User: The target is S-adenosylmethionine tRNA ribosyltransferase from Alphaproteobacteria.

Target sequence: MSPGRADIRAALLALAARRGPGKTFCPSEVARGLAADWRALMPEIRAEAARLQAEGHLQGFQRGRPVDPATARGPIRLGLPRG

Starting nanobody, numbered sequentially like the target: QVQLVESGGGLVQPGGSLRLSCAASGFTFSDESVRGIGWFRQAPGQGLEAVAAINWYFGITYYADSVKGRFTISRDNSKNTLYLQMNSLRAEDTAVYYCAASGDYRLSSERRVLYWGQGTLVTVSS

Co-folded model of the target and the binder:
Amino acid sequence: MSPGRADIRAALLALAARRGPGKTFCPSEVARGLAADWRALMPEIRAEAARLQAEGHLQGFQRGRPVDPATARGPIRLGLPRG
Amino acid sequence: QVQLVESGGGLVQPGGSLRLSCAASGFTFSDESVRGIGWFRQAPGQGLEAVAAINWYFGITYYADSVKGRFTISRDNSKNTLYLQMNSLRAEDTAVYYCAASGDYRLSSERRVLYWGQGTLVTVSS
Repeated sequence: MSPGRADIRAALLALAARRGPGKTFCPSEVARGLAADWRALMPEIRAEAARLQAEGHLQGFQRGRPVDPATARGPIRLGLPRG
Repeated sequence: QVQLVESGGGLVQPGGSLRLSCAASGFTFSDESVRGIGWFRQAPGQGLEAVAAINWYFGITYYADSVKGRFTISRDNSKNTLYLQMNSLRAEDTAVYYCAASGDYRLSSERRVLYWGQGTLVTVSS
């Protein structure tokens, strides 16, 4: 059973809020909380993170620098926007 | 090893309230196989119905349409205990209520349930 878009969105927002301003998390942490076969979820989690970033609710980072979660290559981190 | 122990069932009049508890022991949040915990119920002569669930890792809650606005699921992490506050009870809420821990993050199906409680009877009757 695969999590839907709404479940992924709620999990991303819940984890971002729990971590708080100035802290980040790995997208795989969301995937692991939603499914045993968590790697299969990673593309959809990154797509939803990009949608949340466009809405101003989340921000992607790579090596400490802002990135677009949809297009950045390699591992990223996510967190609350810096303003 | 894993035990789920329900309490709080009983007889109540329509419009009344009850609070169910489920004390969990023998598993930890880091158990990769458990993702959701919550309640199923079985009315006389009926199949199991998922009532309410909480994703243990994120704390996100889910409710059956039949109970939305009347029931509230919550947890006390320090006591490893789950609660179901049932308000505005109706005769159709009469059932045995089972605490369940599942590999499914929202308890959408009993087929993914890993651990069951023994059940607690709730009777809503004049």

All structures and outcomes here are predicted, not measured. What does Asn55Tyr do in the nanobody?

Reply: Asn55Tyr is expected to reduce affinity. In the parent, this CDR2 asparagine hydrogen-bonds to the backbone of target Gly33. The mutant has no reliable pose, but a bulky ring probably cannot reproduce that short-range bond.

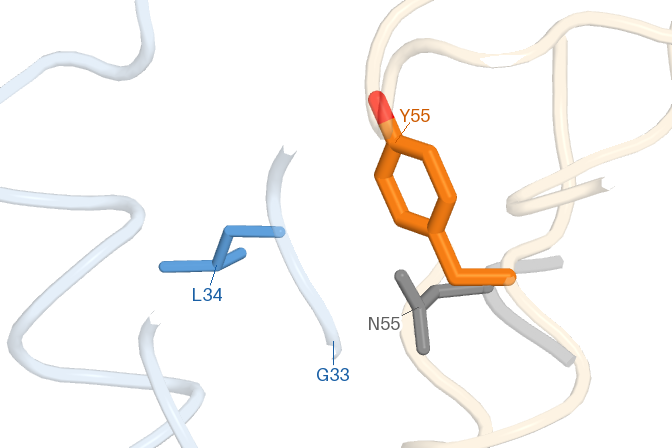
Asn55Tyr beside target Gly33 and Leu34, with the old side chain gray, the new one orange and target residues blue. The close-ups each come from a single predicted structure, whose polar contacts are dashed; some don't hold up in repeat predictions, and the text doesn't count them.

User: What about Ile60Tyr + Asp104Phe?

Reply: The pair is expected to reduce affinity sharply. Ile60 in CDR2 rests against target Ala10 and Ala11, while Asp104 in CDR3 has no lasting contact. The mutant cannot be placed confidently, and neither substitution can be blamed alone.

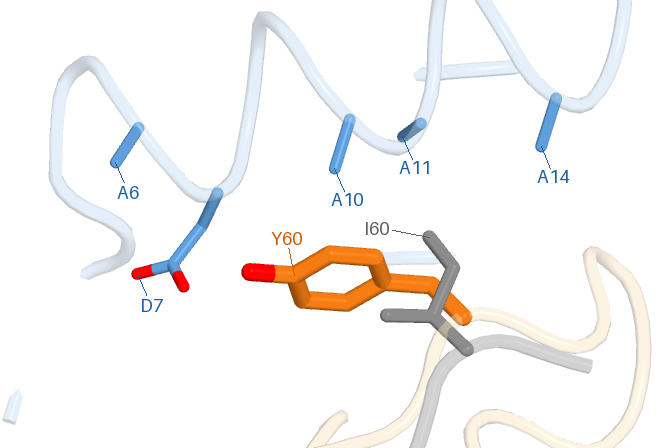
Ile60Tyr near target Asp7, Ala10, Ala11 and Ala14.

User: And Phe58Ser?

Reply: A large loss of affinity is predicted. Phe58 in CDR2 covers a hydrophobic patch formed by target Ala11, Leu15, Val30, Gly33 and Leu34. Small, polar serine would presumably leave these helical residues uncovered, though no dependable pose shows it.

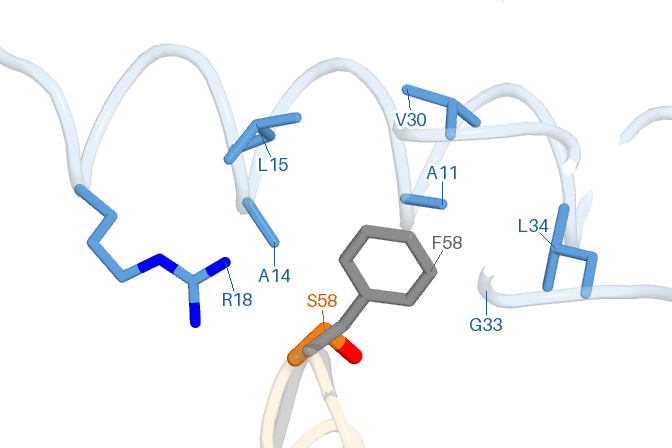
Phe58Ser laid onto the parent's pose, near target Ala11, Leu15, Val30 and Leu34.

User: How does Arg35Ser fare?

Reply: It is expected to reduce affinity. Arg35 in CDR1 hydrogen-bonds to the backbone of target Arg32 and Ala35 and lies along target Leu34, Ala35 and Ala36. The mutant's placement is uncertain, but serine is probably too short to span that stretch.

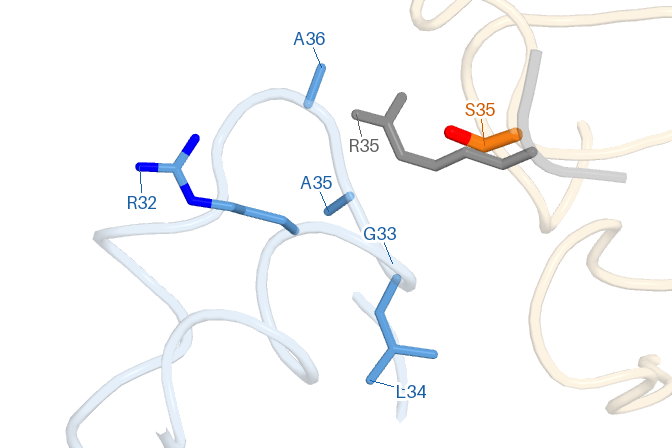
Arg35Ser beside target Arg32 through Ala36.

User: What happens with Phe58Gln + Ile60Trp?

Reply: Predicted affinity falls steeply, and no trustworthy pose emerges. Glutamine would bring a polar amide to the hydrophobic patch, and tryptophan may crowd target Ala10 and Ala11. Either or both could be responsible.

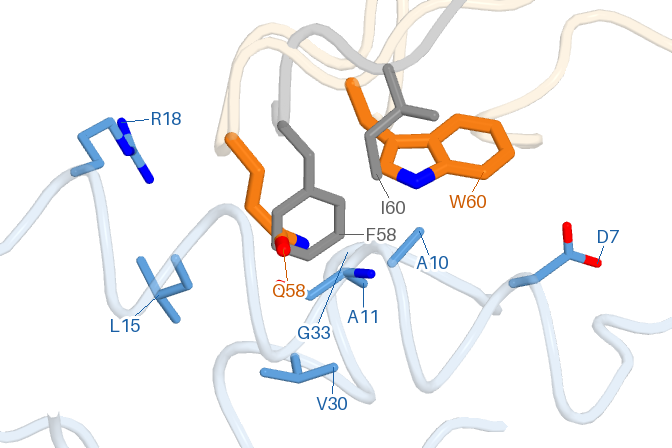
Phe58Gln + Ile60Trp near target Ala10, Ala11, Leu15 and Val30.

User: And Arg111Asn?

Reply: Affinity is expected to stay about the same. Neither side chain at this CDR3 position touches the target steadily, which fits the result. The substitution is not carried forward.

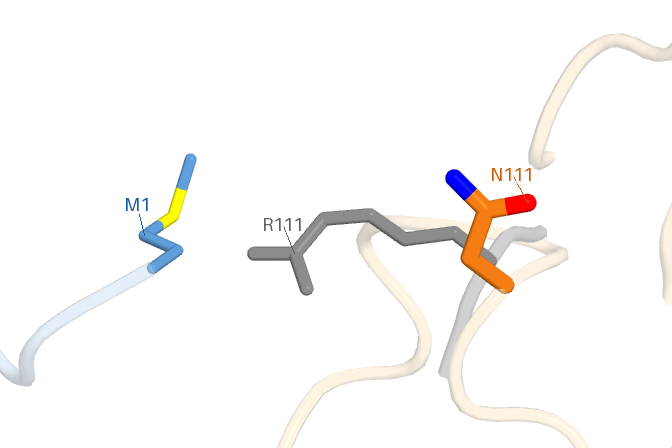
Arg111Asn with target Met1.

User: What does Phe58Lys do?

Reply: It is expected to reduce affinity greatly. The new contacts are unresolved, but lysine ends in a charge, which would likely be costly to bury where the ring meets target Leu15, Val30 and Leu34.

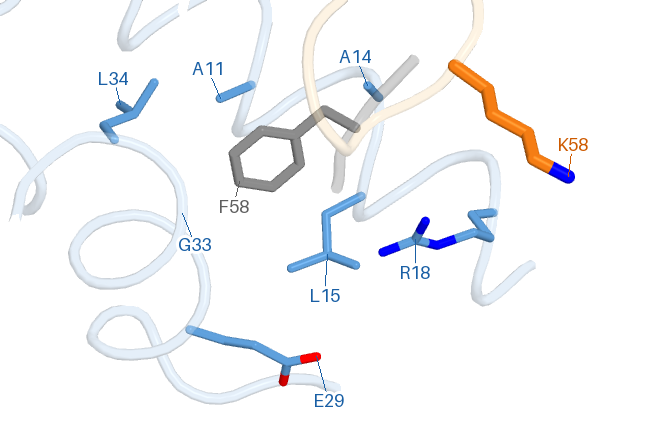
Phe58Lys overlaid on the parent's pose, near target Leu15, Arg18 and Leu34.

User: How about Arg35Phe + Phe58His?

Reply: Much weaker binding is predicted, with no settled pose. Phenylalanine cannot make arginine's hydrogen bonds to the target backbone, and histidine offers the hydrophobic patch a more polar ring. Their effects cannot be separated here.

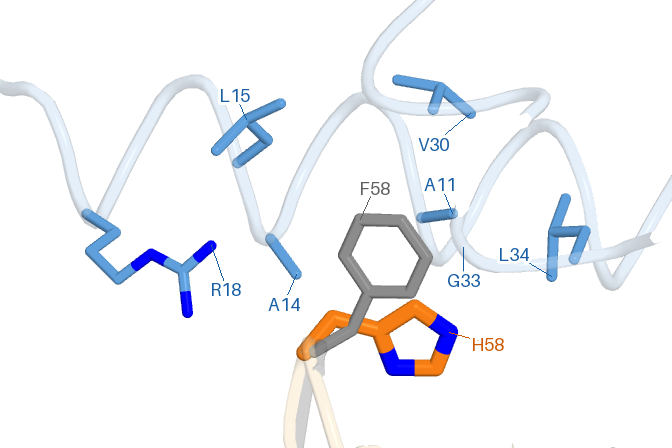
Phe58His laid onto the parent's pose, near target Ala11, Val30 and Leu34.

User: What about Tyr105Glu?

Reply: This is expected to reduce affinity sharply. Tyr105 in CDR3 leans on target Pro3, Asp7 and Leu34 and hydrogen-bonds to that aspartate. Glutamate gives up the ring and may repel the aspartate, although its placement is unknown.

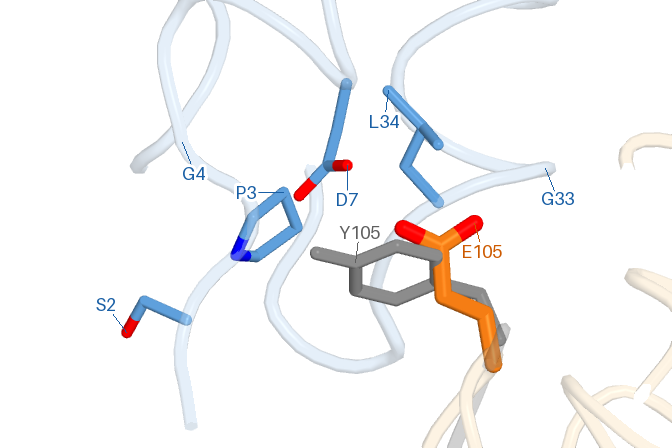
Tyr105Glu near target Pro3, Asp7 and Leu34.

User: And Phe58Tyr?

Reply: A large drop in affinity is expected. The only addition is a hydroxyl, yet the complex is no longer modelled confidently. The patch around target Val30 and Leu34 may lack either room or a hydrogen-bond partner for it.

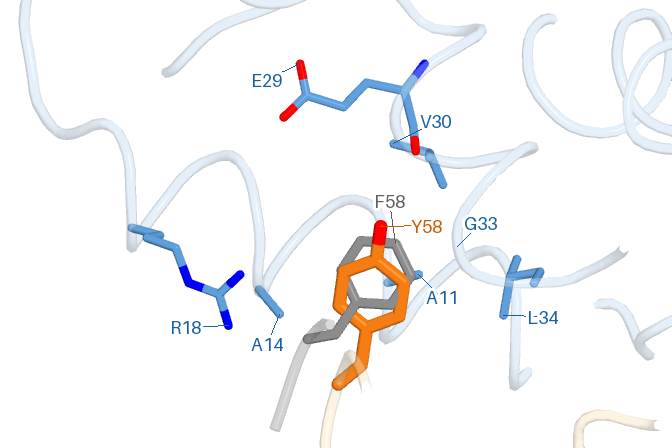
Phe58Tyr near target Ala11, Val30, Gly33 and Leu34.

User: How does Arg35Leu compare with the parent?

Reply: Predicted affinity is essentially unchanged, so the parent stays. Leucine loses the backbone hydrogen bonds but still touches target Leu34 and Ala35. Set beside serine's result, this suggests that nonpolar contact can suffice here.

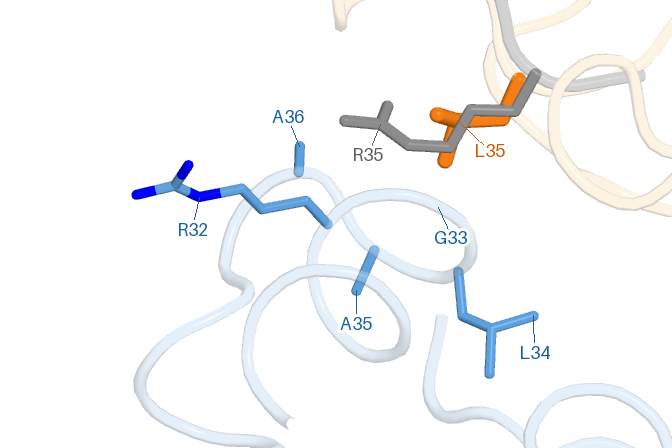
Arg35Leu beside target Leu34, Ala35 and Ala36.

User: What does Tyr105Asp do?

Reply: It is expected to reduce affinity severely. As with glutamate, there is no reliable pose, and replacing the ring with a negative charge near target Asp7 is a plausible cause.

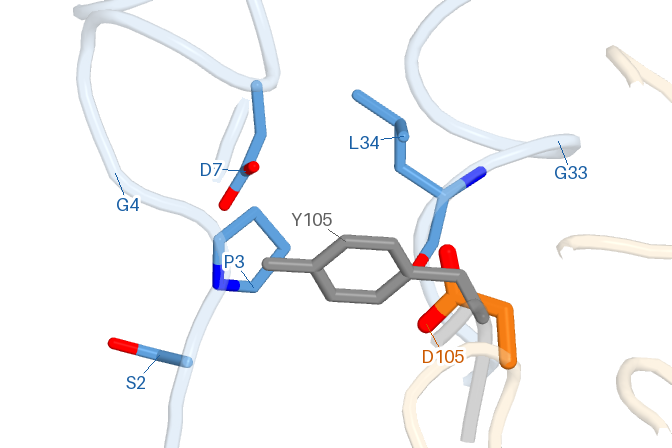
Tyr105Asp near target Pro3, Asp7 and Leu34.

User: And Tyr57Glu + Ile60Trp?

Reply: The prediction is far lower affinity. Tyr57 in CDR2 makes a backbone hydrogen bond to target Arg18, and both touches and hydrogen-bonds to target Glu29. Glutamate could repel that acid, while tryptophan may be too large for the target's alanines. With the pose undetermined, the cause remains open.

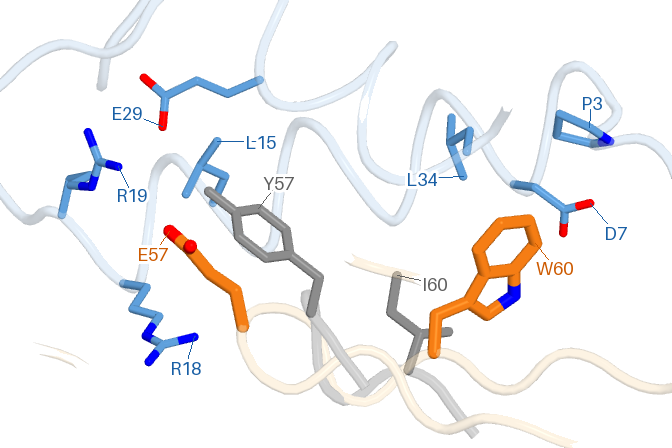
Tyr57Glu + Ile60Trp with target Asp7, Arg18, Arg19 and Glu29.

User: What about Tyr105Thr?

Reply: Little change in affinity is expected, and the parent is retained. Of tyrosine's partners, threonine keeps only target Leu34, while binder Tyr57 gains contact with target Gly33. The ring thus seems dispensable, pointing to charge as the trouble with the acidic substitutions.

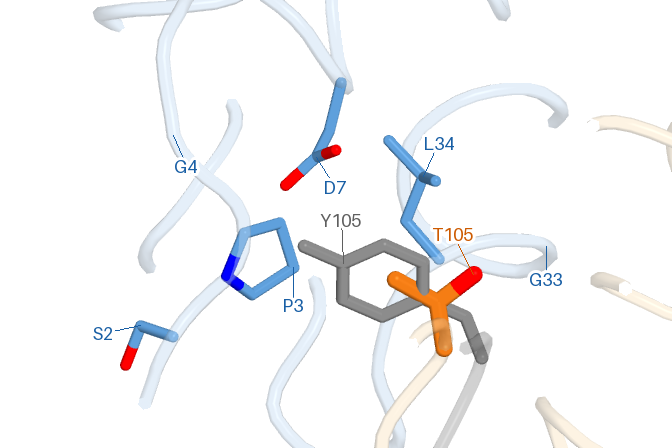
Tyr105Thr near target Pro3, Asp7 and Leu34.

User: How does Phe58Tyr + Ile60Met fare?

Reply: It is expected to reduce affinity. The loss is milder than with Phe58Tyr alone, so flexible methionine may compensate somewhat beside target Ala10 and Ala11, but no dependable structure shows how.

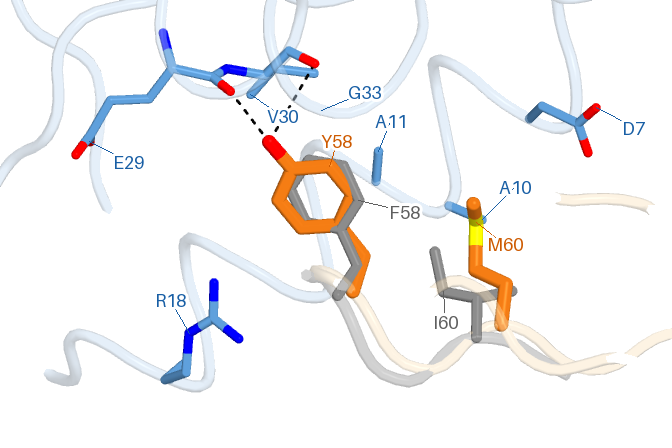
Phe58Tyr + Ile60Met near target Ala10, Ala11, Val30 and Gly33.

User: And Asp31Ala?

Reply: Asp31Ala is expected to enhance affinity, and this mutant becomes the parent. It removes a negative charge from CDR1, but neither residue has a steady partner on the target, so the contacts do not explain the gain.

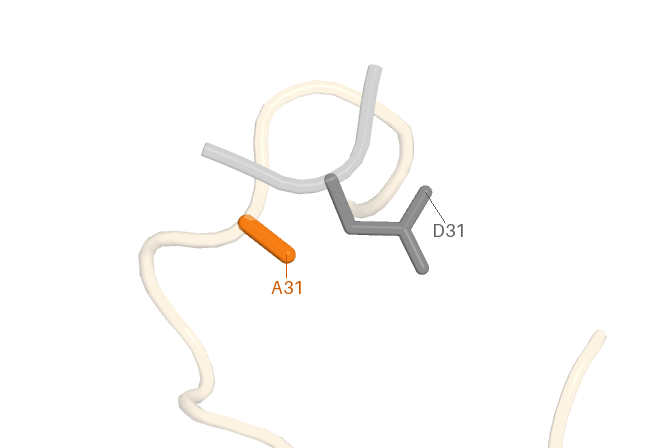
Asp31Ala, with no target residue close enough to draw.

User: What does Tyr105Phe do?

Reply: Predicted affinity rises, and the substitution joins Asp31Ala in the parent. Phenylalanine loses the hydrogen bond to target Asp7, yet still lies against target Pro3, Asp7 and Leu34 and adds Met1. This largely nonpolar surface may prefer a ring without a hydroxyl. Elsewhere, binder framework Arg75 comes close to target Arg18, a possible repulsion.

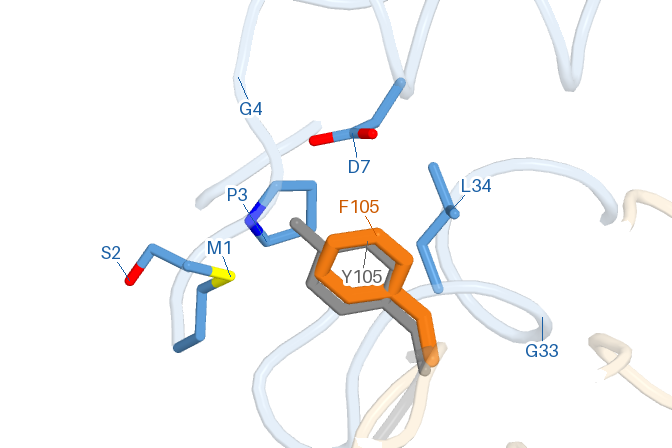
Tyr105Phe near target Met1, Pro3, Asp7 and Leu34.

User: What about Phe58Leu + Ile60Leu?

Reply: Together they are expected to enhance affinity, and both are carried forward. Leu58 retains target Ala11, Gly33 and Leu34 but no longer reaches Leu15 or Val30. Leu60 meets target Ala10, Ala11 and Ala14, just as isoleucine does in the current parent. The leucines may fit the helices more comfortably, but the contacts alone do not explain the gain, and neither earns individual credit.

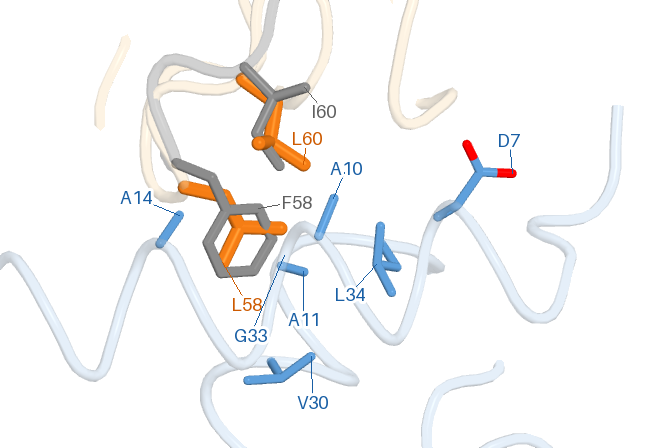
Phe58Leu + Ile60Leu near target Ala10, Ala11, Ala14, Gly33 and Leu34.

User: And Arg35Asn?

Reply: It is expected to reduce affinity greatly, so arginine stays. Asparagine hydrogen-bonds to the backbone of target Gly33, but gives up the bonds to target Arg32 and Ala35 and the packing against Ala35 and Ala36. Binder Leu58 also loses target Ala11. Like serine, asparagine seems too short and polar for this position.

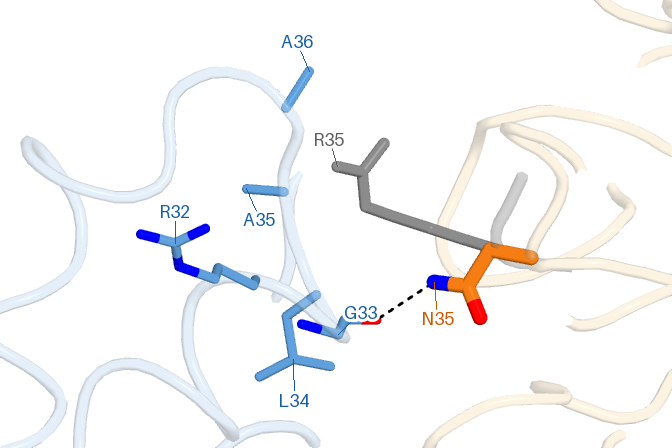
Arg35Asn beside target Arg32, Gly33, Ala35 and Ala36.

User: Which design ranks highest overall?

Reply: The one carrying Asp31Ala + Phe58Leu + Ile60Leu + Tyr105Phe. It is predicted to bind far better than the starting nanobody, and its interface is modelled with moderate confidence.

Its sequence: QVQLVESGGGLVQPGGSLRLSCAASGFTFSAESVRGIGWFRQAPGQGLEAVAAINWYLGLTYYADSVKGRFTISRDNSKNTLYLQMNSLRAEDTAVYYCAASGDFRLSSERRVLYWGQGTLVTVSS

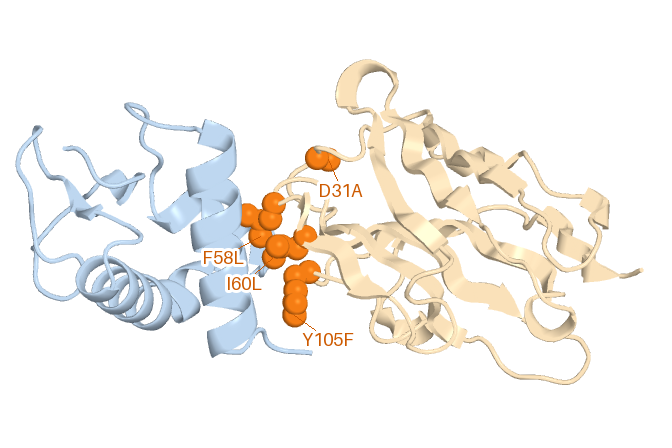
The whole final complex, with the target pale blue, the binder pale orange and side chains that differ from the start as orange spheres.

User: What does this target want from a binder?

Reply: The predictions favor a nonpolar center edged by hydrogen bonds. Binder positions 58 and 60 cover the target's helices around Ala11 and Leu34, and a pair of leucines ranks highest there. Position 105 favors an uncharged side chain, with phenylalanine best against the target's N-terminus. Position 35 appears to need enough hydrocarbon to reach target Ala35, which arginine or leucine supplies.

Around that center, the predictions favor keeping binder Asn55, bonded to the backbone of target Gly33. Binder Tyr57, bonded to target Arg18, Arg19 and Glu29 in the final model, also looks worth keeping, though it is never changed alone. Binder Glu32 forms a salt bridge with target Arg32, and binder Ser108 touches target Met1, but their importance is untested.

The predictions argue against polar or charged groups at binder position 58, even tyrosine's hydroxyl, as well as acids at 105, short polar residues at 35 and tyrosine at 55. Large aromatics at 60 are also suspect, although they appear only alongside other substitutions.